Engineer: The target is a FAS1-like dehydratase domain-containing protein from Actinomycetes.

Target sequence: MVGRVERRSLGVVRADAAAEFARAAGEDSPRLVDPDHPEFAVHPMYVVSLLRGAPGAADAEFRPDGMYRDEVPGTDGLDVSLMAGGQDVRWTGAVRVGDDIEVRRTLVSVERKGRGAGFVLLTVEKTYGTPERGVLAEVTERFIVR

Starting minibinder: DIESRKFKIKIEDFDGEVFTIVLENFEQFKEFLRIAFGVNVKSFSPEQLVNLFKNKFGRFTIEF

Structure prediction before any mutation:
């Protein structure tokens, strides 16, 4: 449904999980991979990964093509072919250990493109935030339906 | 050969700090795209994935 906001709790940020993400992303800096470092910081990409790495996510939560089944709210169960069409991420604050992260997702537009059969372009906006400090990251995602 | 190369991605945080993500091979690059960005990686050839990231993901720089 265009315009409806879907909200989902992603849990509280843990230092050990954030450090593990940073190591998997190839970081060697102690302040990103050692949760006891006095300047420990959460890698900025960690927060946007939480949607798809949530505890309990099974292989069945992903389509055969690798896309998370709940990537675009309201499209699971539809007989459509979704293709990733790009995205932009904007960080507006630092994620911290202890933040209770909520993602808010909105399908903001559905546009028919091209001539003839063409394709449909979906635009989704996501915000990742916490009650105490507001929005920390904003993501605009595009998907192509054929 | 795309499948044997390292991938280096630069990210600028809200306060201007630059983070560099180093992925040792194409398989790690695919996993990063899948988890961090939700890309249906199995639907693209290696060259298509690199081009998608280079051309359709703003604010990120990729180096080989």
């Amino acid at each position: 449904m265009v315009g409806r906001v879907e909200r989902r709790s992603l849990g509280v940020v843990r230092a050990d999980a954030a450090a593990e993400f940073a190591r998997a992303a190839g970081e060697d800096s102690p302040r990103l991979v050692d949760p006891d470092h006095p300047e420990f910081a959460v890698h900025p990409m960690y927060v946007v990964s939480l949607l798809r790495g949530a505890p309990g996510a099974a292989d069945a939560e992903f389509r055969p093509d690798g896309m998370y089944r709940d990537e675009v709210p309201g499209t699971d169960g539809l007989d459509v072919s979704l293709m990733a069409g790009g995205q932009d991420v904007r960080w507006t604050g630092a994620v911290r250990v202890g933040d209770d992260i909520e993602v808010r997702r909105t399908l903001v537009s559905v546009e028919r493109k091209g001539r003839g059969a063409g394709f449909v372009l979906l635009t989704v906006e996501k915000t990742y935030g916490t009650p105490e400090r507001g929005v920390l990251a904003e993501v605009t995602e595009r998907f192509i339906v054929r | 050969d795309i499948e044997s190369r390292k991938f280096k991605i630069k990210i600028e945080d809200f306060d201007g700090e630059v983070f560099t993500i180093v992925l040792e091979n194409f398989e790690q690059f695919k996993e990063f795209l899948r988890i961090a960005f939700g890309v249906n990686v199995k639907s693209f050839s290696p060259e298509q994935l690199v081009n998608l990231f280079k051309n359709k993901f703003g604010r990120f720089t990729i180096e080989f």

Analyst: All structures and outcomes here are computed predictions, with no binding measurements behind them.

Engineer: What happens with D13N and A36R in the binder?

Analyst: The calculation strongly disfavors this mutant. Originally, binder Asp13 rests against target Pro44, and the backbone of binder Ala36 hydrogen-bonds to target Arg52. The mutant has no reliable placement. A long arginine may crowd the first helix's contact surface, but neither substitution is isolated.

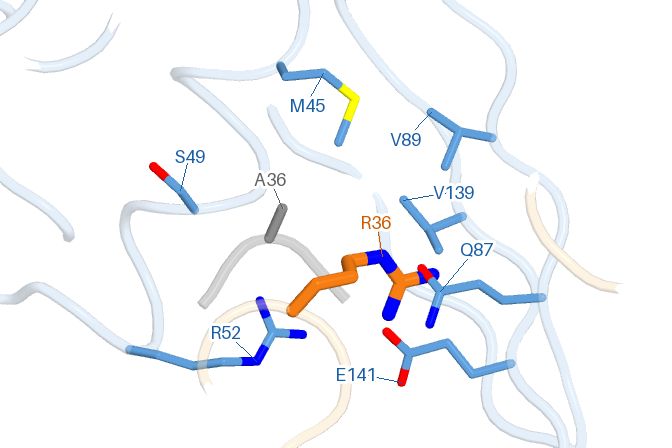
A36R overlaid on the earlier pose, old side chain gray and new orange, with target Met45, Ser49, Arg52 and Gln87 in blue. Dashes in these pictures mark polar contacts in a single prediction; the description keeps to bonds found in a majority of the models.

Engineer: What about I21F with F57D?

Analyst: They are heavily disfavored, so the starting design remains the incumbent. Its Ile21 contacts target Ala25 and His43, and its Phe57 contacts target Gly86 and Gln87. With no trustworthy pose for the mutant, extra bulk at 21 or a buried charge at 57 are only possible explanations.

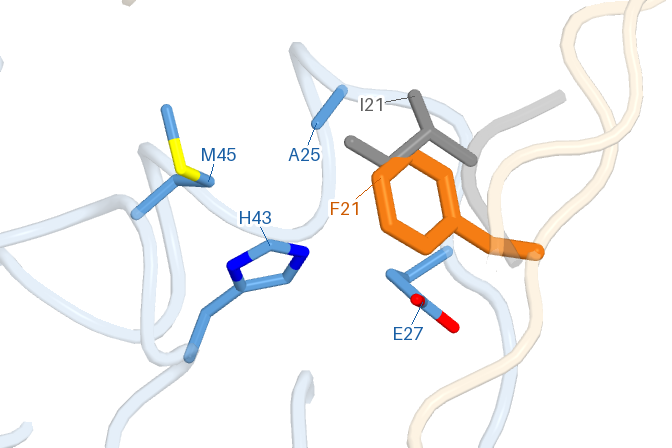
I21F beside target Ala25, Glu27, His43 and Met45.

Engineer: And T20H with V22N, on the second strand?

Analyst: This pair is favored by the calculation and becomes the incumbent. Binder Thr20 only grazes target Glu27, whereas His20 makes backbone hydrogen bonds to target Glu27 and His43. Binder Asn22 keeps valine's backbone pairing with target Ala25, and adds packing and a hydrogen bond to the backbone of target Gly26. These polar links may secure the strand.

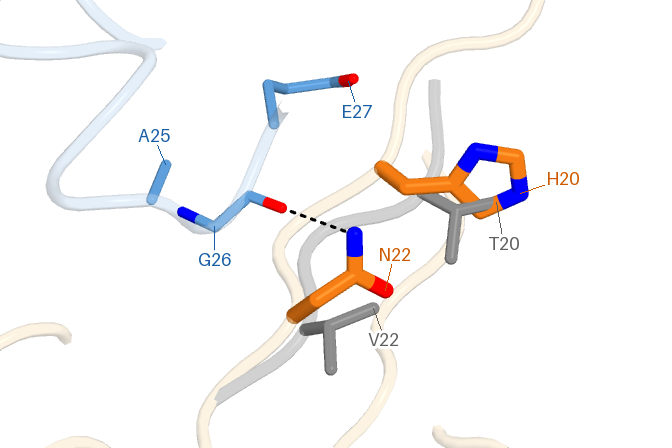
V22N and T20H with target Ala25, Gly26 and Glu27.

Engineer: On that background, how do D13G and S43V fare?

Analyst: The calculation is about indifferent, and the incumbent stays. Binder Gly13 gives up target Pro44, while Val43 in the binder's loop keeps target Met83 and adds Asp65. One hydrogen bond appears elsewhere and others vanish, so gains and losses may cancel.

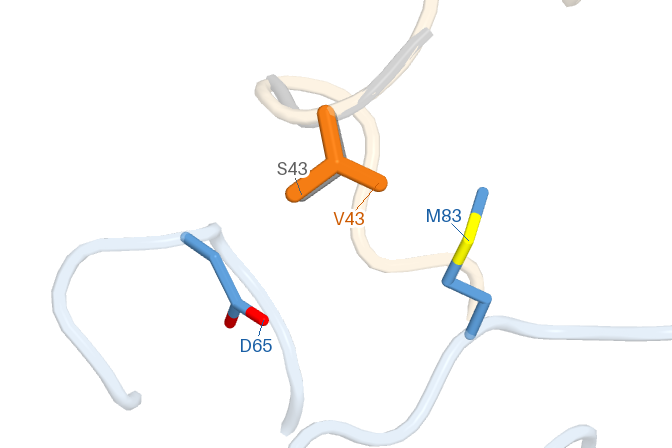
S43V with target Asp65 and Met83.

Engineer: What do R34H, N40L and F57Y do?

Analyst: They come out roughly level and are not kept. The binder shifts: its His34 loses target Phe62 and Gly66, and its Tyr57 moves from target Gly86 and Gln87 to Met45. Binder Leu40, lacking an amide, trades hydrogen bonds to the backbone of target Leu82 and Ala84 for packing against Gly56 and Ala58.

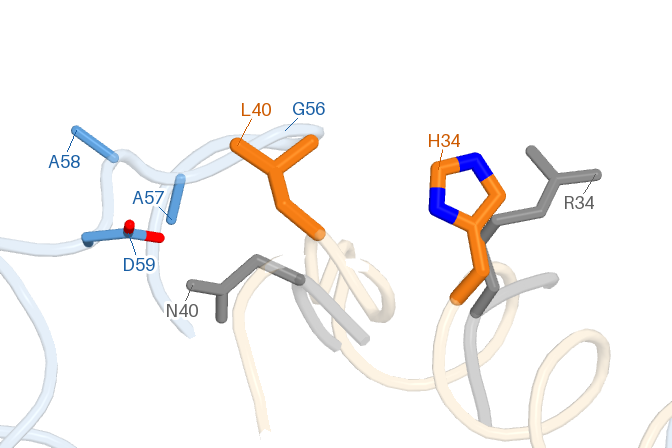
N40L and R34H, the old binder overlaid on the new pose, with target Gly56 through Asp59.

Engineer: How about E12K, N55L and R59K?

Analyst: The calculation strongly favors them, and all three carry forward. Binder Asn55, on the second helix, has no stable contact, but Leu55 nestles among target Asp65, Met67, Leu82, Met83, Ala84 and Phe143. Binder positions 12 and 59 remain peripheral. The pose shifts, bringing binder Phe32 onto target Phe21 and Ala24. Leucine filling a largely nonpolar patch is the likeliest explanation, though it is not isolated.

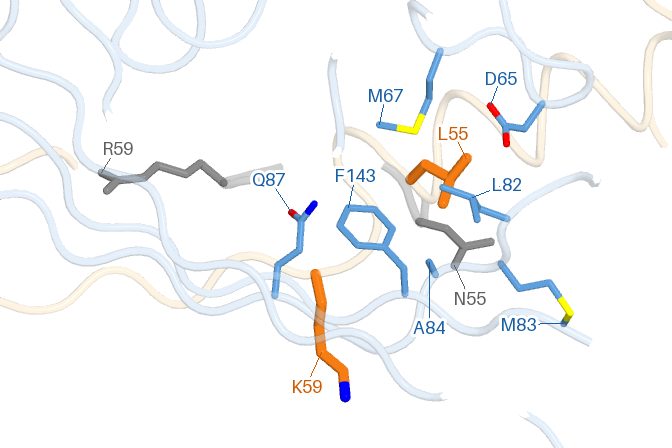
N55L and R59K, the old binder overlaid on the new pose, with target Met67, Leu82, Met83, Gln87 and Phe143.

Engineer: What comes of F32Y with R34K, on the first helix?

Analyst: That mutant is disfavored. Binder Tyr32 retains phenylalanine's contacts with target Phe21, Ala24 and Ala25, and binder position 34 stays marginal. However, the backbones of binder Ile35 and Ala36 lose their hydrogen bonds to target Arg52, suggesting a less well seated helix.

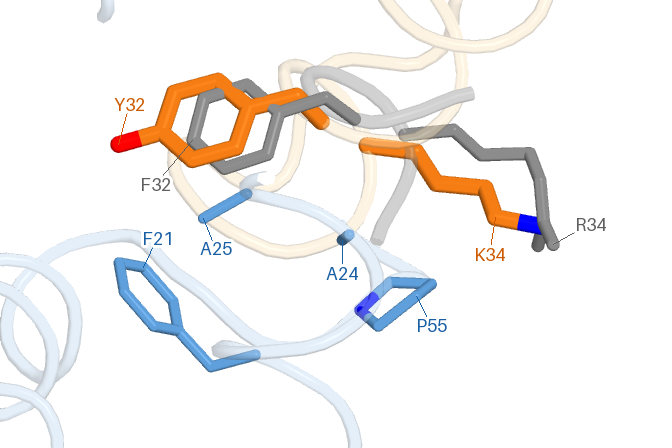
F32Y and R34K with target Phe21, Ala24, Ala25 and Pro55.

Engineer: And V39I with V41P, between the helices?

Analyst: They are disfavored by a wide margin. Binder position 39 only brushes target Phe62 and Gly66 either way, and position 41 has no lasting contact. Yet the pose moves, separating binder Phe32 from target Ala24 and binder Ile35 from target Glu20. Proline's constrained backbone might reshape the loop.

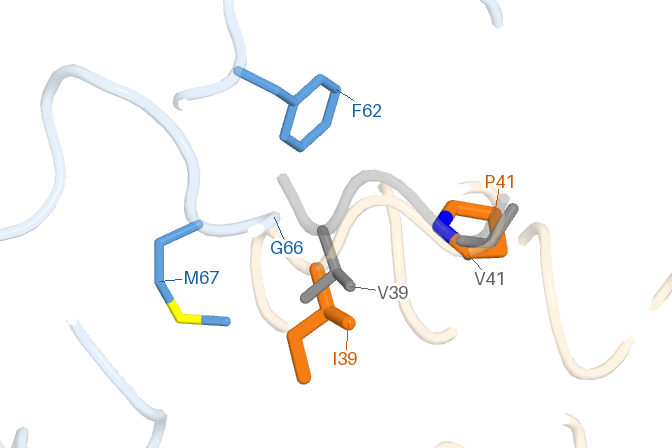
V39I and V41P, the old binder overlaid on the new pose, with target Phe62, Gly66 and Met67.

Engineer: What if I11L comes with F32Y and V39I?

Analyst: The calculation strongly disfavors the combination. On the binder's first strand, Ile11 packs against target Met45, which Leu11 merely skims. Binder Tyr32 loses target Ala24, and the backbone bonds to target Arg52 disappear. Shape may matter here, since leucine and isoleucine differ only in branching, but any of the three could contribute.

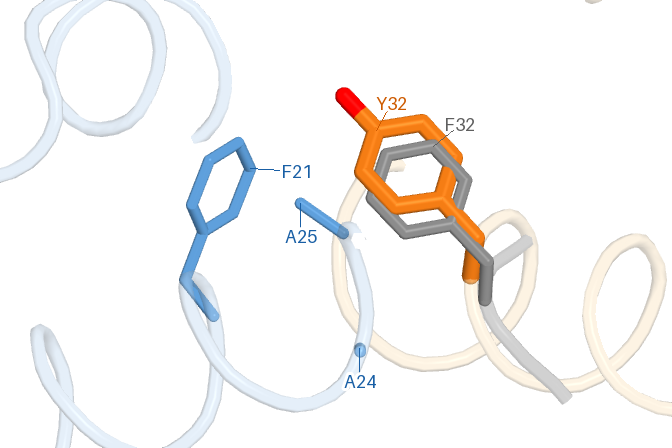
F32Y with target Phe21, Ala24 and Ala25.

Engineer: How do Q48Y and I62V compare with the incumbent?

Analyst: They are sharply disfavored. Binder Gln48, on the second helix, hydrogen-bonds to the backbone of target Pro64, while Tyr48 just lies against Pro64 and Asp65. Binder Val62 gains packing with target Trp91, but binder Asn40 loses its bond to target Asp59. The added packing apparently cannot replace the polar links.

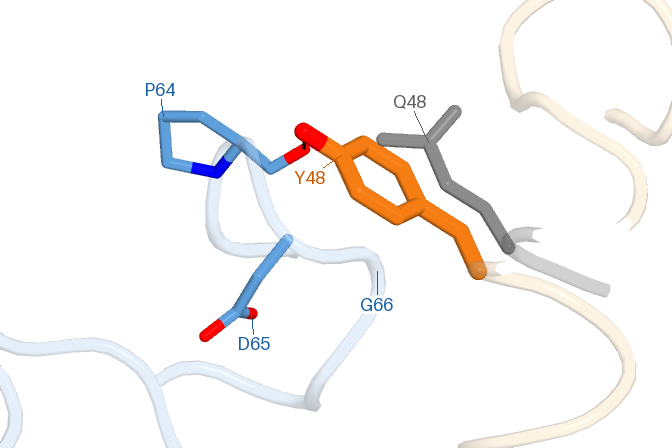
Q48Y with target Pro64, Asp65 and Gly66.

Engineer: What about F32Y and V39I together with G58K?

Analyst: This mutant is strongly disfavored. In a shifted pose, binder Ile39 reaches target Met67, but binder Tyr32 loses target Ala24 and binder Ile35 leaves target Glu20, Ala24 and Arg52. Binder Lys58 finds no steady partner where glycine grazed target Gln87. Displacement of the first helix may be the cost.

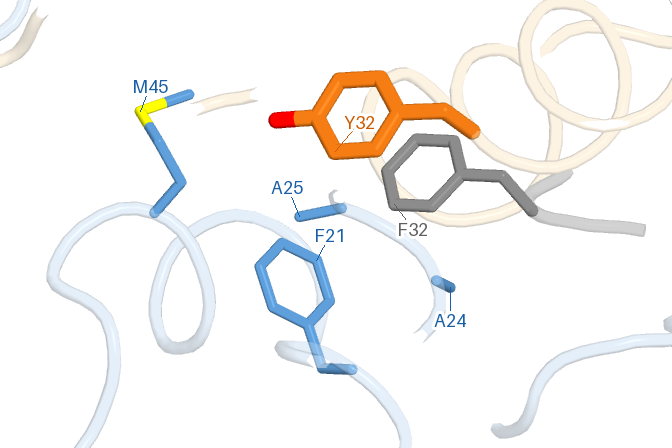
F32Y with target Phe21, Ala24, Ala25 and Met45.

Engineer: And E31F with F32Y?

Analyst: The calculation heavily disfavors them. Binder position 31 makes no stable contact before or after, so the new ring may be left exposed. Binder Tyr32 again loses target Ala24. Every mutant containing F32Y is disfavored, hinting that a hydroxyl suits this nonpolar patch poorly, although it never appears alone.

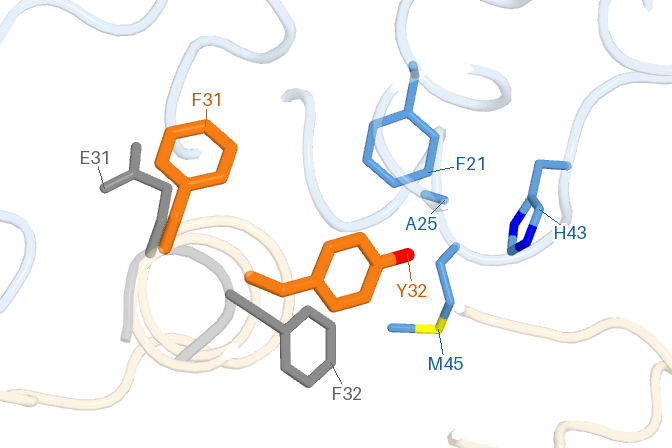
F32Y and E31F, the old binder overlaid on the new pose, with target Phe21, Ala25, His43 and Met45.

Engineer: What is the effect of L23E, Q28K and I35V?

Analyst: They are strongly disfavored. The incumbent's Leu23 covers target Ala25, its Ile35 meets target Glu20 and Ala24, and its Gln28 sits at the fringe. The mutant yields no dependable pose. Placing a charge against alanine while trimming nearby packing could undermine this patch.

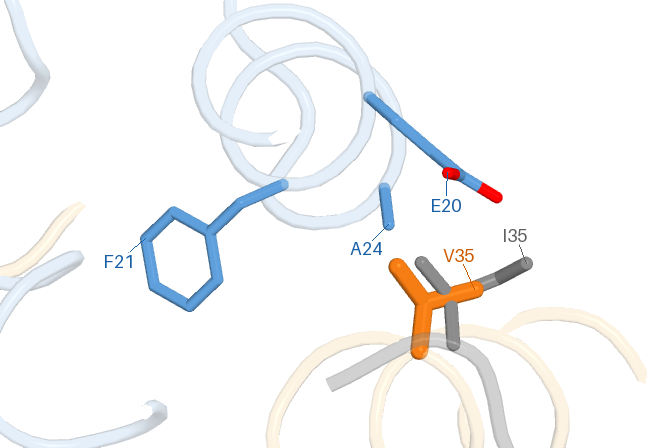
I35V with target Glu20, Phe21 and Ala24.

Engineer: How does the mutant with I35K, L52A and K54L do?

Analyst: It is disfavored by the calculation. Binder Lys35 keeps target Ala24 and Arg52 but loses packing with Glu20, forming no salt bridge in return. Binder Ala52 still meets target Gly66 and Met67, and binder position 54 remains marginal. Less buried nonpolar surface is a plausible cause.

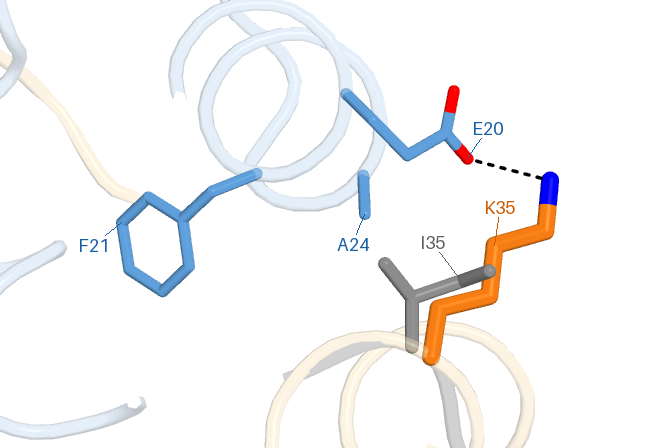
I35K with target Glu20, Phe21 and Ala24.

Engineer: What about N51Q and L55I, on the second helix?

Analyst: The calculation disfavors the pair. The longer binder Gln51 loses asparagine's hydrogen bond to the backbone of target Leu82. Binder Ile55 retains target Met67, Ala84 and Phe143 but misses Asp65, Leu82 and Met83. Both substitutions preserve chemical character, so reach and branching probably matter.

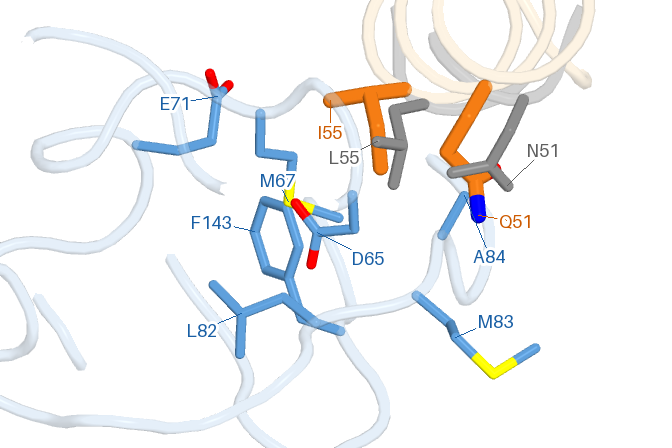
L55I and N51Q with target Asp65, Met67, Leu82, Met83, Ala84 and Phe143.

Engineer: And I35L, K56E and E63D?

Analyst: Together they are greatly disfavored. Binder Lys56 forms a salt bridge with target Glu71. Glu56 instead pairs with target Arg52 but sits near Glu71 and Glu141, which probably repel it. Binder Leu35 keeps only target Glu20, and binder Asp63 loses an already faint contact, so charge may not be the whole story.

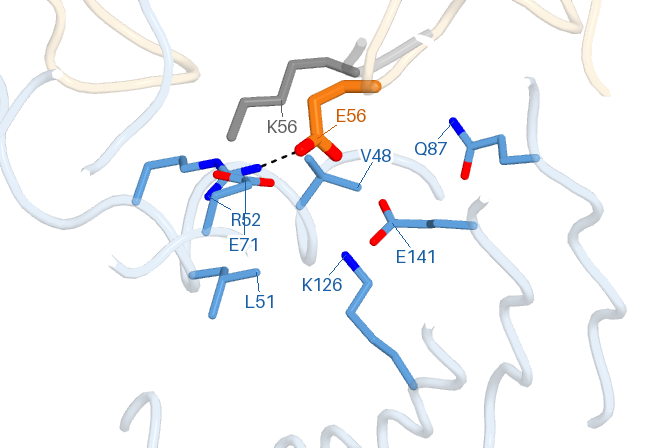
K56E with target Val48, Arg52, Glu71, Gln87 and Glu141.

Engineer: What happens with F57L and T61F?

Analyst: This mutant is disfavored. Binder Phe57, on the second helix, rests on target Met45, which the smaller Leu57 hardly reaches. Binder Phe61 loses threonine's light touch on target Gln87. Aromatic rings pack well against methionine, so weakening that contact may explain the result.

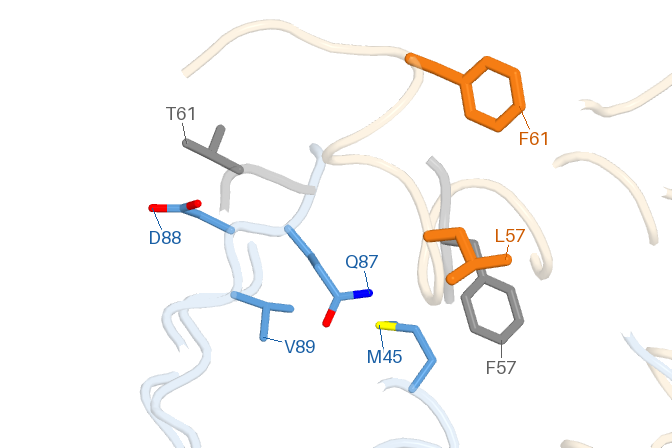
F57L and T61F with target Met45, Gln87, Asp88 and Val89.

Engineer: Which design comes out best overall?

Analyst: The one carrying E12K, T20H, V22N, N55L and R59K. The calculation strongly favors it over the start and predicts its interface confidently.

Final sequence: DIESRKFKIKIKDFDGEVFHINLENFEQFKEFLRIAFGVNVKSFSPEQLVNLFKLKFGKFTIEF

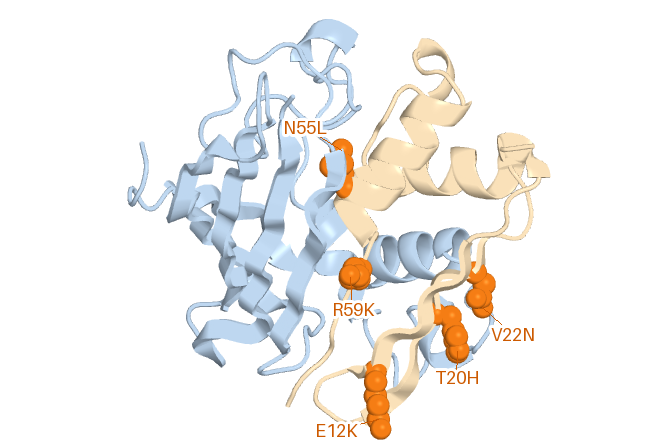
The whole final complex, target pale blue and binder pale orange, with side chains that differ from the start as orange spheres.

Engineer: What does this target want from a binder?

Analyst: The predictions favor closely fitted nonpolar side chains on three patches. Binder Leu55 sits among target Met67, Leu82, Met83 and Phe143. Binder Leu23, Phe32 and Ile35 cover the surface around target Phe21, Ala24 and Ala25. Binder Ile11, Ile21, Phe57 and Phe60 surround target Met45.

They also favor polar links around those patches: binder His20 and Asn22 bonding near target Ala25 to Glu27, the first helix's backbone meeting target Arg52, amides at binder 48 and 51 reaching the target backbone, and a positive binder residue 56 facing target Glu71.

Mutants that put acids at binder 23, 56 or 57, tyrosine at 32 or 48, or proline at 41 are disfavored, as are those swapping leucine and isoleucine at packed positions. Because the substitutions always come in groups, each of these single-position lessons remains an inference.